# Side-chain changes in a nanobody against a bacterial cupin

The target was a bacterial cupin domain-containing protein.

Target sequence: MSERDVFPDFIRALPMVDSPLASLRGWMLQTGQALAMFYEIPDGVDVPEHAHGAQWGVVLEGSIDFTIGGETRTYGRGDAYFVPDDVAHSAVIHPGYVGIDVFADADRYRPREED

Starting nanobody, numbered sequentially along the chain: QVQLVESGGGLVQAGGSLRLSCAVSGRTSIIRAYGWFRQAPGKEREFVAGIDWNGGSTYVADSAKGRFTISRDNAKNSVYLQMDSLKPEDTALYYCAASKYTISFFVSVESAYNYWGQGTQVTVSS

Structure prediction before any mutation:
């Protein structure tokens, strides 16, 4: 497990989000109902406070400090987090984070377009 | 090509309000986020507020929280920054920016923005 990628090849074959950070990888499974993102964020990132439709996620490696509705918690491997619809939240995503986020807004992200 | 033209800057007294506008033209279908940045003399350019394209999420820097509001009007291809309770330290050149990247994580990251306007000056007198 520790010597192999967390995500198997069929996940890594999904469409990728276009990212300004070369090290950030996000694979996208979009349906008409929801969007699942499979993230590798080896350098971490700070996410400013914002709100959107509900979001659920789980940390697979590393950790994230998530502030949800003004309350901050640290989530590590195996922990799940839930951001209710329209609740303000921010995050400190620490280096080495691998995780899955599911968004109720099915078109929250879009893959790179070549137009 | 995407072009951004800011307007609405000017001189205002402390405690006053201004509304900045950003007219967006060209191949706007590739844009996934908009942001406002500002640069005061002798300082680095800093994030002020941002809005992602889908879902309507908005982001505001701590220094502007509760005072500034970003919004968009897709029918007019325009982005706005409403600035209330202005302070002398808000004096800066304000830039509209647009990003083709769909990751809202990076709405505050200057290097994530591919297209920039020329800026509009806001001066707040005490």
């Amino acid at each position: 497990m520790s010597e192999r990628d967390v995500f198997p090849d069929f996940i890594r074959a999904l469409p990728m989000v276009d990212s300004p950070l070369a090290s950030l990888r996000g694979w996208m499974l979009q349906t008409g109902q929801a969007l699942a993102m499979f993230y590798e964020i080896p350098d971490g990132v700070d996410v400013p406070e914002h709100a959107h439709g509900a979001q659920w996620g789980v940390v697979l490696e590393g950790s994230i400090d998530f502030t949800i509705g003004g309350e901050t918690r640290t989530y590590g491997r195996g922990d799940a987090y839930f951001v209710p619809d329209d609740v303000a939240h921010s995050a400190v995503i620490h280096p080495g984070y691998v995780g899955i986020d599911v968004f109720a807004d099915a078109d929250r992200y879009r893959p790179r377009e070549e137009d | 090509q995407v072009q951004l033209v800011e307007s609405g800057g000017g001189l205002v007294q402390a405690g006053g309000s201004l509304r900045l506008s950003c007219a967006v033209s060209g191949r706007t279908s590739i844009i996934r986020a908009y942001g406002w940045f500002r640069q005061a003399p002798g300082k680095e350019r800093e994030f002020v507020a941002g809005i992602d394209w889908n879902g309507g999420s908005t982001y505001v820097a701590d220094s502007a929280k509760g005072r500034f509001t970003i919004s968009r009007d897709n029918a007019k291809n325009s982005v706005y920054l409403q600035m209330d309770s202005l302070k002398p330290e808000d004096t800066a050149l304000y830039y509209c920016a647009a990003s083709k990247y769909t990751i809202s994580f990076f709405v505050s990251v200057e290097s994530a923005y591919n297209y920039w306007g020329q800026g509009t000056q806001v001066t707040v007198s005490s």

Every structure and every change in binding described here was predicted rather than measured.

## 1. Y59D

The Y59D variant underperformed the starting design, the initial reference, in predicted binding. Tyr59, in the nanobody's CDR2, had rested against the target's His50 and hydrogen-bonded to its Arg108. Aspartate might in principle pair with that arginine, but the variant could not be placed reliably, which suggested that charge was no substitute for the ring's reach and surface.

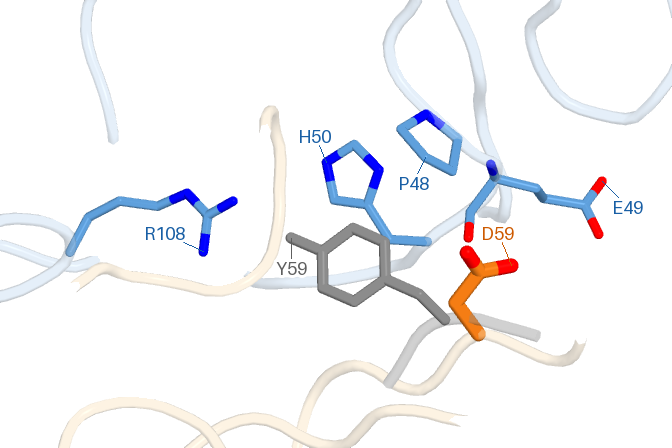
Y59D near target Pro48, Glu49, His50 and Arg108, with the old side chain gray, the new one orange and the target's residues blue. Each close-up shows one of several predicted models, with close polar atoms joined by dashes; the text goes by what most predictions agree on, which may be fewer bonds.

## 2. R27N/T58S/F106P

Introducing R27N/T58S/F106P brought a decline in predicted binding. Arg27 in CDR1 and Thr58 in CDR2 had only grazed the target, whereas Phe106 in CDR3 had lain against target Pro20, Leu21, Leu24 and Val45. No convincing complex emerged. Proline, which removes the aromatic ring and constrains the backbone, was the likeliest culprit, though it was not tested alone.

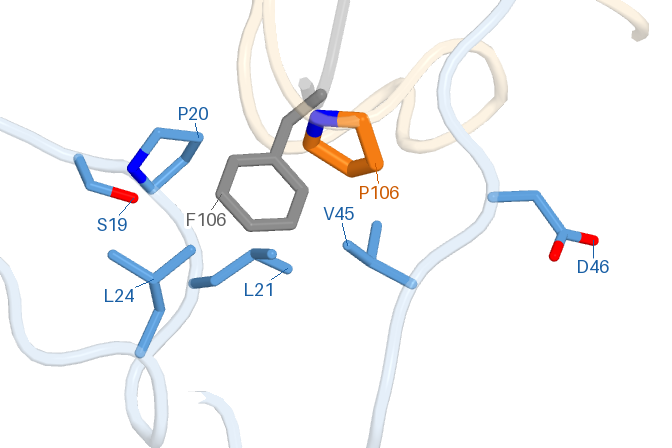
F106P beside target Pro20, Leu21, Leu24 and Val45.

## 3. S57R/Y101W/F105I

Next came S57R/Y101W/F105I, and the result was predicted to bind more loosely than the reference. Ser57 in CDR2 had hydrogen-bonded to the target's Arg108 and Ala51 backbone. In CDR3, Tyr101 had covered target Asp18, Ser19 and Pro20, while Phe105 had occupied a hydrophobic patch formed by target Leu24, Tyr39, Ile41, Val45, Val47 and Ile93. The new arginine may have been repelled by target Arg108, but without a dependable structure, no single change could be blamed.

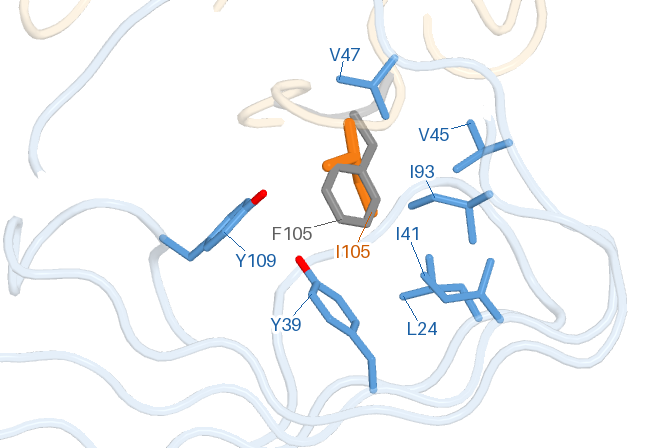
F105I among target Leu24, Tyr39, Ile41, Val45, Val47 and Ile93.

## 4. I103V/S104G/F106W

Modelled with the target, the I103V/S104G/F106W variant appeared to be a stronger binder, and it became the reference. Within CDR3, Trp106 kept the phenylalanine's contacts with target Pro20, Leu21 and Leu24, gave up Val45, and reached Ser19 and Tyr109. Gly104 lost the serine's hydrogen bonds to target Arg108 and Tyr109, and Val103 made no consistent contact where isoleucine had brushed Tyr109.

The nanobody's framework also engaged: Phe47 met target Pro48, Val60 formed a main-chain hydrogen bond with target Glu49, and Lys65 settled against that glutamate. Meanwhile, binder Ser57 lost its bond to target Ala51, and binder Thr102 left target Tyr109. The larger ring and more flexible backbone may together have reseated the nanobody.

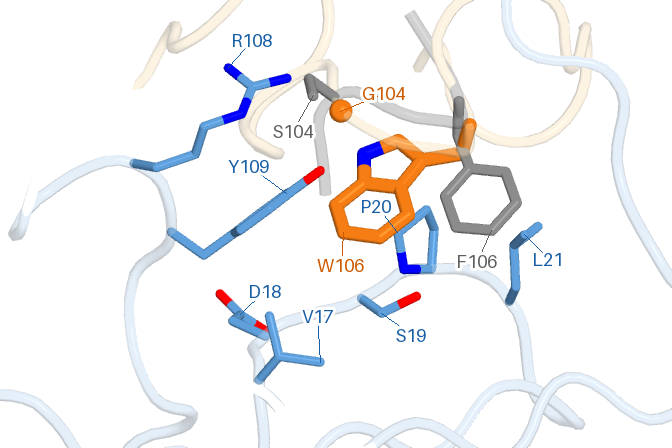
F106W and S104G with target Val17 through Leu21, Arg108 and Tyr109.

## 5. V109D

Predicted binding of the V109D variant fell far short of the new reference. The nanobody's Val109, in CDR3, had leaned on target Leu21, and with aspartate there the complex was poorly defined. Stripping water from a carboxylate beside a leucine is costly, which probably explained why so small a contact mattered so much.

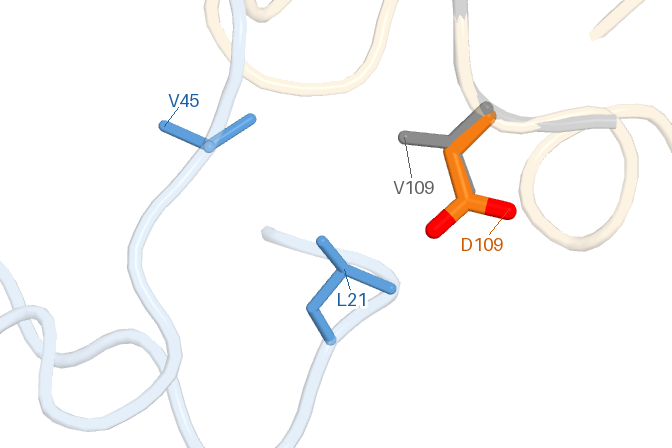
V109D next to target Leu21 and Val45.

## 6. G104W

Putting in G104W lowered the computed binding. Gly104 in CDR3 had made only glancing contact with target Val47, Arg108 and Tyr109. That could look like space to fill, yet tryptophan gave no trustworthy binding mode. The indole may have been too bulky, or the loop may have depended on glycine's backbone freedom.

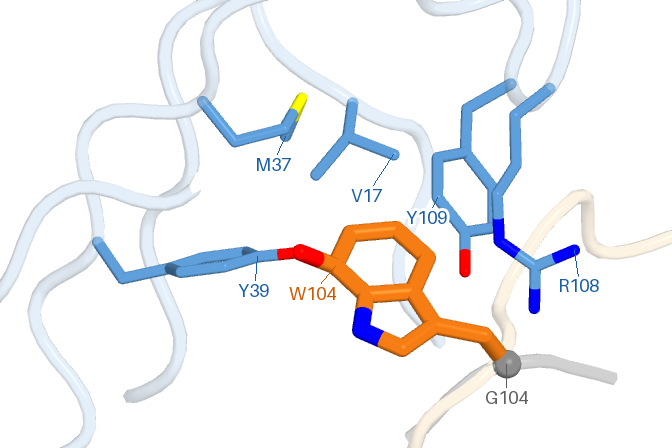
G104W with target Val17, Met37, Tyr39, Arg108 and Tyr109.

## 7. R32H/Y101F/W106F

With R32H/Y101F/W106F under evaluation, the prediction was a looser binder than the reference. Arg32 in CDR1 had sat near the similarly charged target Arg110, so replacing it could have eased repulsion. However, the CDR3 changes removed Tyr101's hydroxyl and shrank Trp106, both of which lay on the target loop around Pro20. The variant's placement was uncertain, and the effects could not be separated.

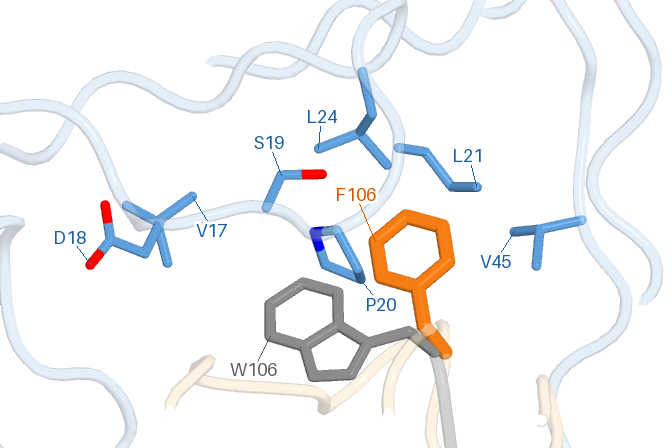
W106F beside target Val17 through Leu21, Leu24 and Val45.

## 8. R32K

In the modelled complex, R32K seemed to bind about as well as the reference, and it was not carried forward. The CDR1 lysine made no persistent target contact, so the close approach to target Arg110 disappeared, as did binder Tyr59's contact with target Pro48. Either these small effects cancelled or the repulsion had cost little.

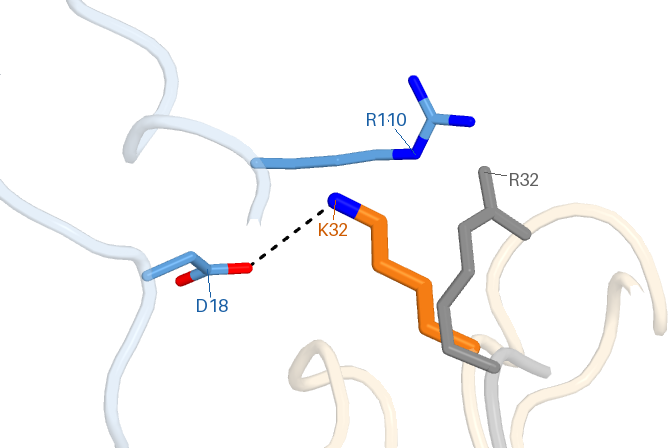
R32K near target Asp18 and Arg110.

## 9. F105R

The F105R variant trailed the reference by a wide margin in predicted binding. Phe105 in CDR3 had been surrounded by the target's strand residues Tyr39, Ile41, Val45, Val47 and Ile93, with Leu24 and Tyr109 contributed by loops. Arginine yielded no credible arrangement, most likely because this largely nonpolar patch could not compensate for burying a charge.

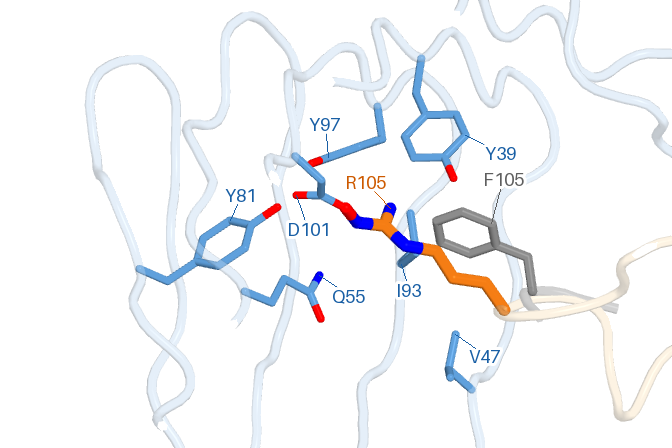
F105R with target Tyr39, Val47, Gln55, Tyr81, Ile93, Tyr97 and Asp101.

## 10. W106F

Making W106F alone produced a steep decline in predicted binding. Trp106 in CDR3 had spanned from the target's Ser19, Pro20, Leu21 and Leu24 to its Tyr109, and without it the nanobody found no well-defined position. Phenylalanine was presumably too small to bridge those loops. This isolated the tryptophan's value, at least alongside Val103 and Gly104, since the starting loop had managed with phenylalanine.

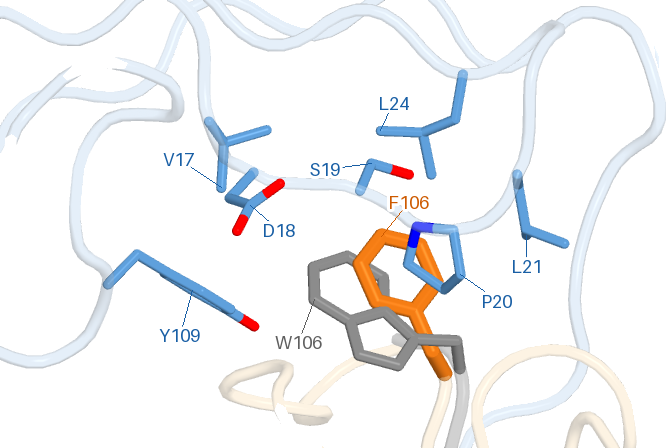
W106F with target Val17 through Leu21, Leu24 and Tyr109.

## 11. G104Y

The change examined here was G104Y, and it gave a looser predicted binder than the reference. Tyr104 in CDR3 did lie against target Arg108 and Tyr109, but binder Trp106 lost its own contact with that tyrosine. The new ring thus seemed to compete with an existing interaction, consistent with the poor showing of tryptophan at position 104.

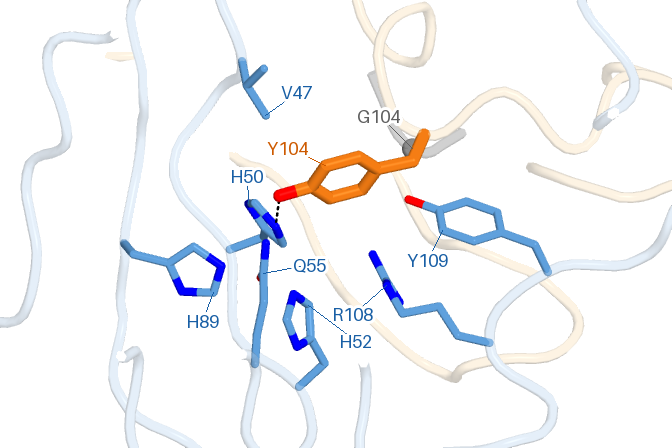
G104Y among target Val47, His50, His52, Arg108 and Tyr109.

## 12. R32L/Y59D/S108I

The R32L/Y59D/S108I variant, as modelled, looked a much weaker binder than the reference. Ser108 in CDR3 had touched target Pro48 and hydrogen-bonded to the Asp46 backbone, which an isoleucine side chain cannot do. Tyr59 in CDR2 had engaged target Pro48, His50 and Arg108, while Arg32 in CDR1 had merely sat near target Arg110. No reliable complex resulted. Y59D had already been unfavorable alone, and losing the serine hydroxyl may have compounded it.

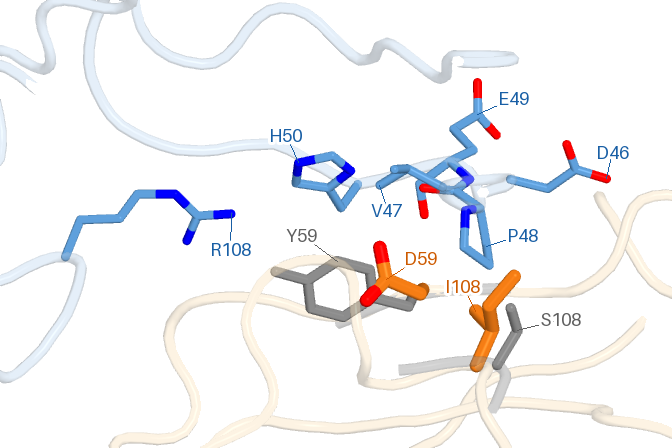
Y59D and S108I, overlaid on the reference's pose, with target Asp46 through His50 and Arg108.

## 13. S57W

The S57W variant far outperformed the reference in predicted binding and replaced it. Ser57 in CDR2 had by now only skimmed target Ala51, His52 and Arg108, whereas tryptophan lay against His52, Asp105 and Arg108. Histidine and arginine are polar, but their flat faces suit an indole. The gain probably came from covering these underused loops while sacrificing little.

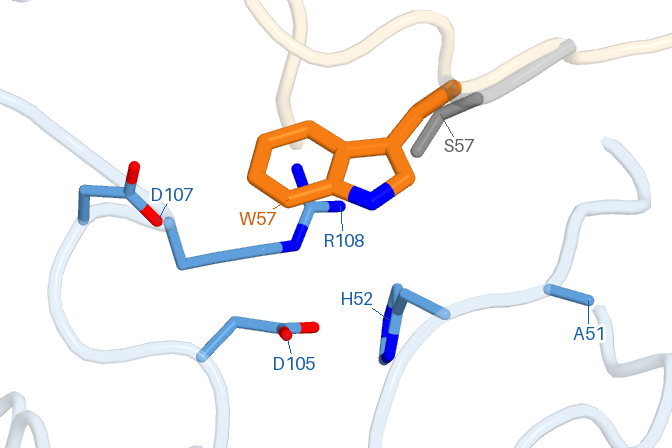
S57W beside target Ala51, His52, Asp105, Asp107 and Arg108.

## 14. Y101R/V103F/W106K

Introducing Y101R/V103F/W106K led to a large drop in computed binding. In CDR3, Tyr101 and Trp106 had both pressed on the target's Ser19 and Pro20, while Val103 had scarcely reached its Arg108 and Tyr109. The variant had no dependable orientation. Exchanging aromatic rings for flexible cations beside proline and leucine was a plausible cause, although crowding by Phe103 could also have contributed.

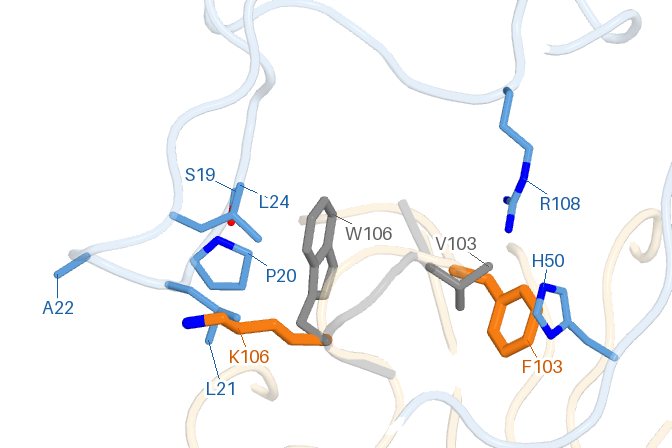
W106K and V103F, superimposed on the reference's pose, with target Ser19 through Ala22, Leu24, His50 and Arg108.

## 15. V109F

When V109F was evaluated, the nanobody was predicted to bind less tightly than the reference. The CDR3 phenylalanine kept valine's contact with target Leu21 and added Val45, and the backbone of binder Val103 gained a hydrogen bond to target Arg108. However, binder Ser108 lost its bond to the target's Asp46 backbone. The ring may have shifted the loop at a cost the new contacts did not repay.

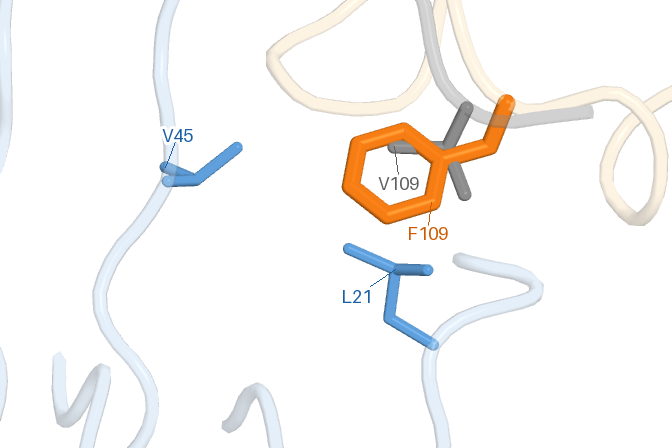
V109F against target Leu21 and Val45.

## 16. F105I

Modelled in the complex, the F105I variant appeared to bind more strongly and became the reference. Ile105 in CDR3 retained contact with target Leu24, Tyr39, Ile41, Val45 and Val47, lost Ile93, and hydrogen-bonded through its backbone to target Tyr109. The smaller hydrophobic side chain may have let the main chain settle into that bond. The same change had been part of the unfavorable third variant, where its companions or the earlier CDR3 sequence presumably made the difference.

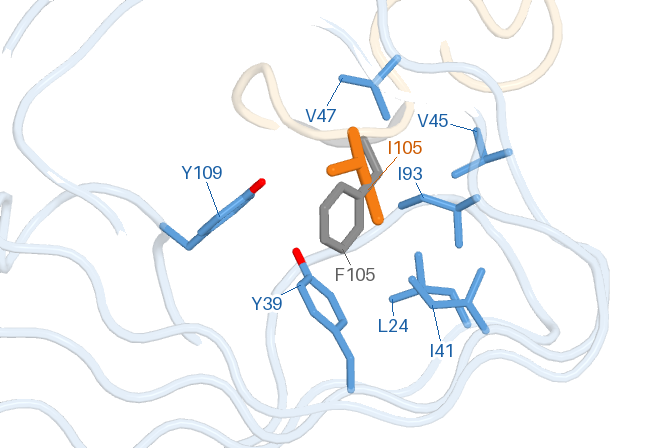
F105I with target Leu24, Tyr39, Ile41, Val45, Val47, Ile93 and Tyr109.

## 17. G104I/W106Y/S108D

Predicted binding of G104I/W106Y/S108D lagged far behind the reference. Within CDR3, isoleucine added bulk where glycine had brushed target Tyr109, and tyrosine shortened the ring linking that residue to target Ser19, Pro20 and Leu21. Aspartate replaced the hydroxyl bonded to target Asp46 with a like charge. Each was a plausible liability, but the complex was too uncertain to distinguish among them.

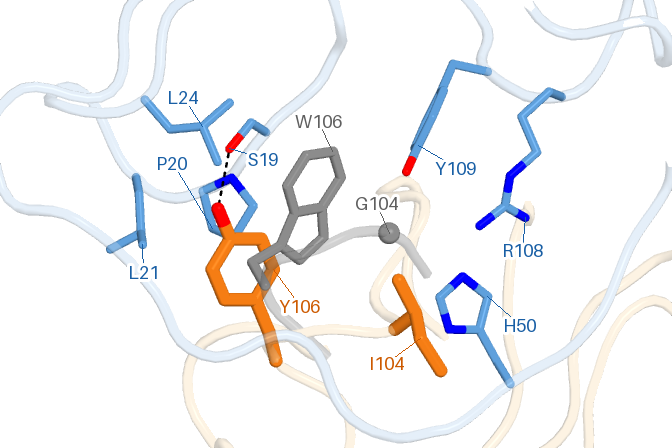
W106Y and G104I near target Ser19, Pro20, Leu21, Leu24, His50, Arg108 and Tyr109.

## The final design and what the target favored

The best design was variant 16, which carried S57W/I103V/S104G/F105I/F106W and was predicted to bind far better than the start, with a confidently modelled interface.

Final sequence: QVQLVESGGGLVQAGGSLRLSCAVSGRTSIIRAYGWFRQAPGKEREFVAGIDWNGGWTYVADSAKGRFTISRDNAKNSVYLQMDSLKPEDTALYYCAASKYTVGIWVSVESAYNYWGQGTQVTVSS

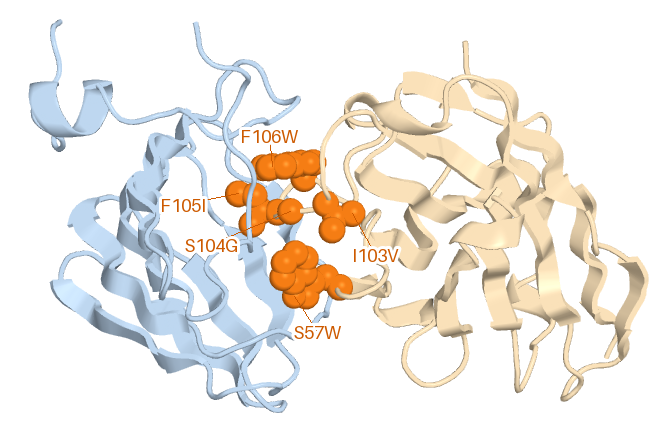
The whole final complex, with the target pale blue, the nanobody pale orange and the side chains that differ from the start as orange spheres.

The predictions favored a hydrophobic CDR3 matched in size to each site. Position 105 suited a nonpolar side chain against the target's strands, with isoleucine preferred to phenylalanine in the final setting. Position 106 suited tryptophan, bridging the target's Pro20 loop and Tyr109. Glycine did better than large rings at 104, and valine better than aspartate or phenylalanine at 109. Binder Tyr101 on target Pro20 and binder Ser108 on the target's Asp46 backbone looked worth keeping, though neither was changed alone.

In CDR2, the predictions favored aromatic residues around target Arg108: Trp57 toward the target's His52, and Tyr59 toward its His50. Framework Phe47, Val60 and Lys65 added contacts along target Pro48 and Glu49 but were never varied. The changes to avoid, by these predictions, were charges facing the hydrophobic patch, loss of the ring at binder position 59, a smaller residue at 106, and extra bulk at 104 or 109, even when it added contacts.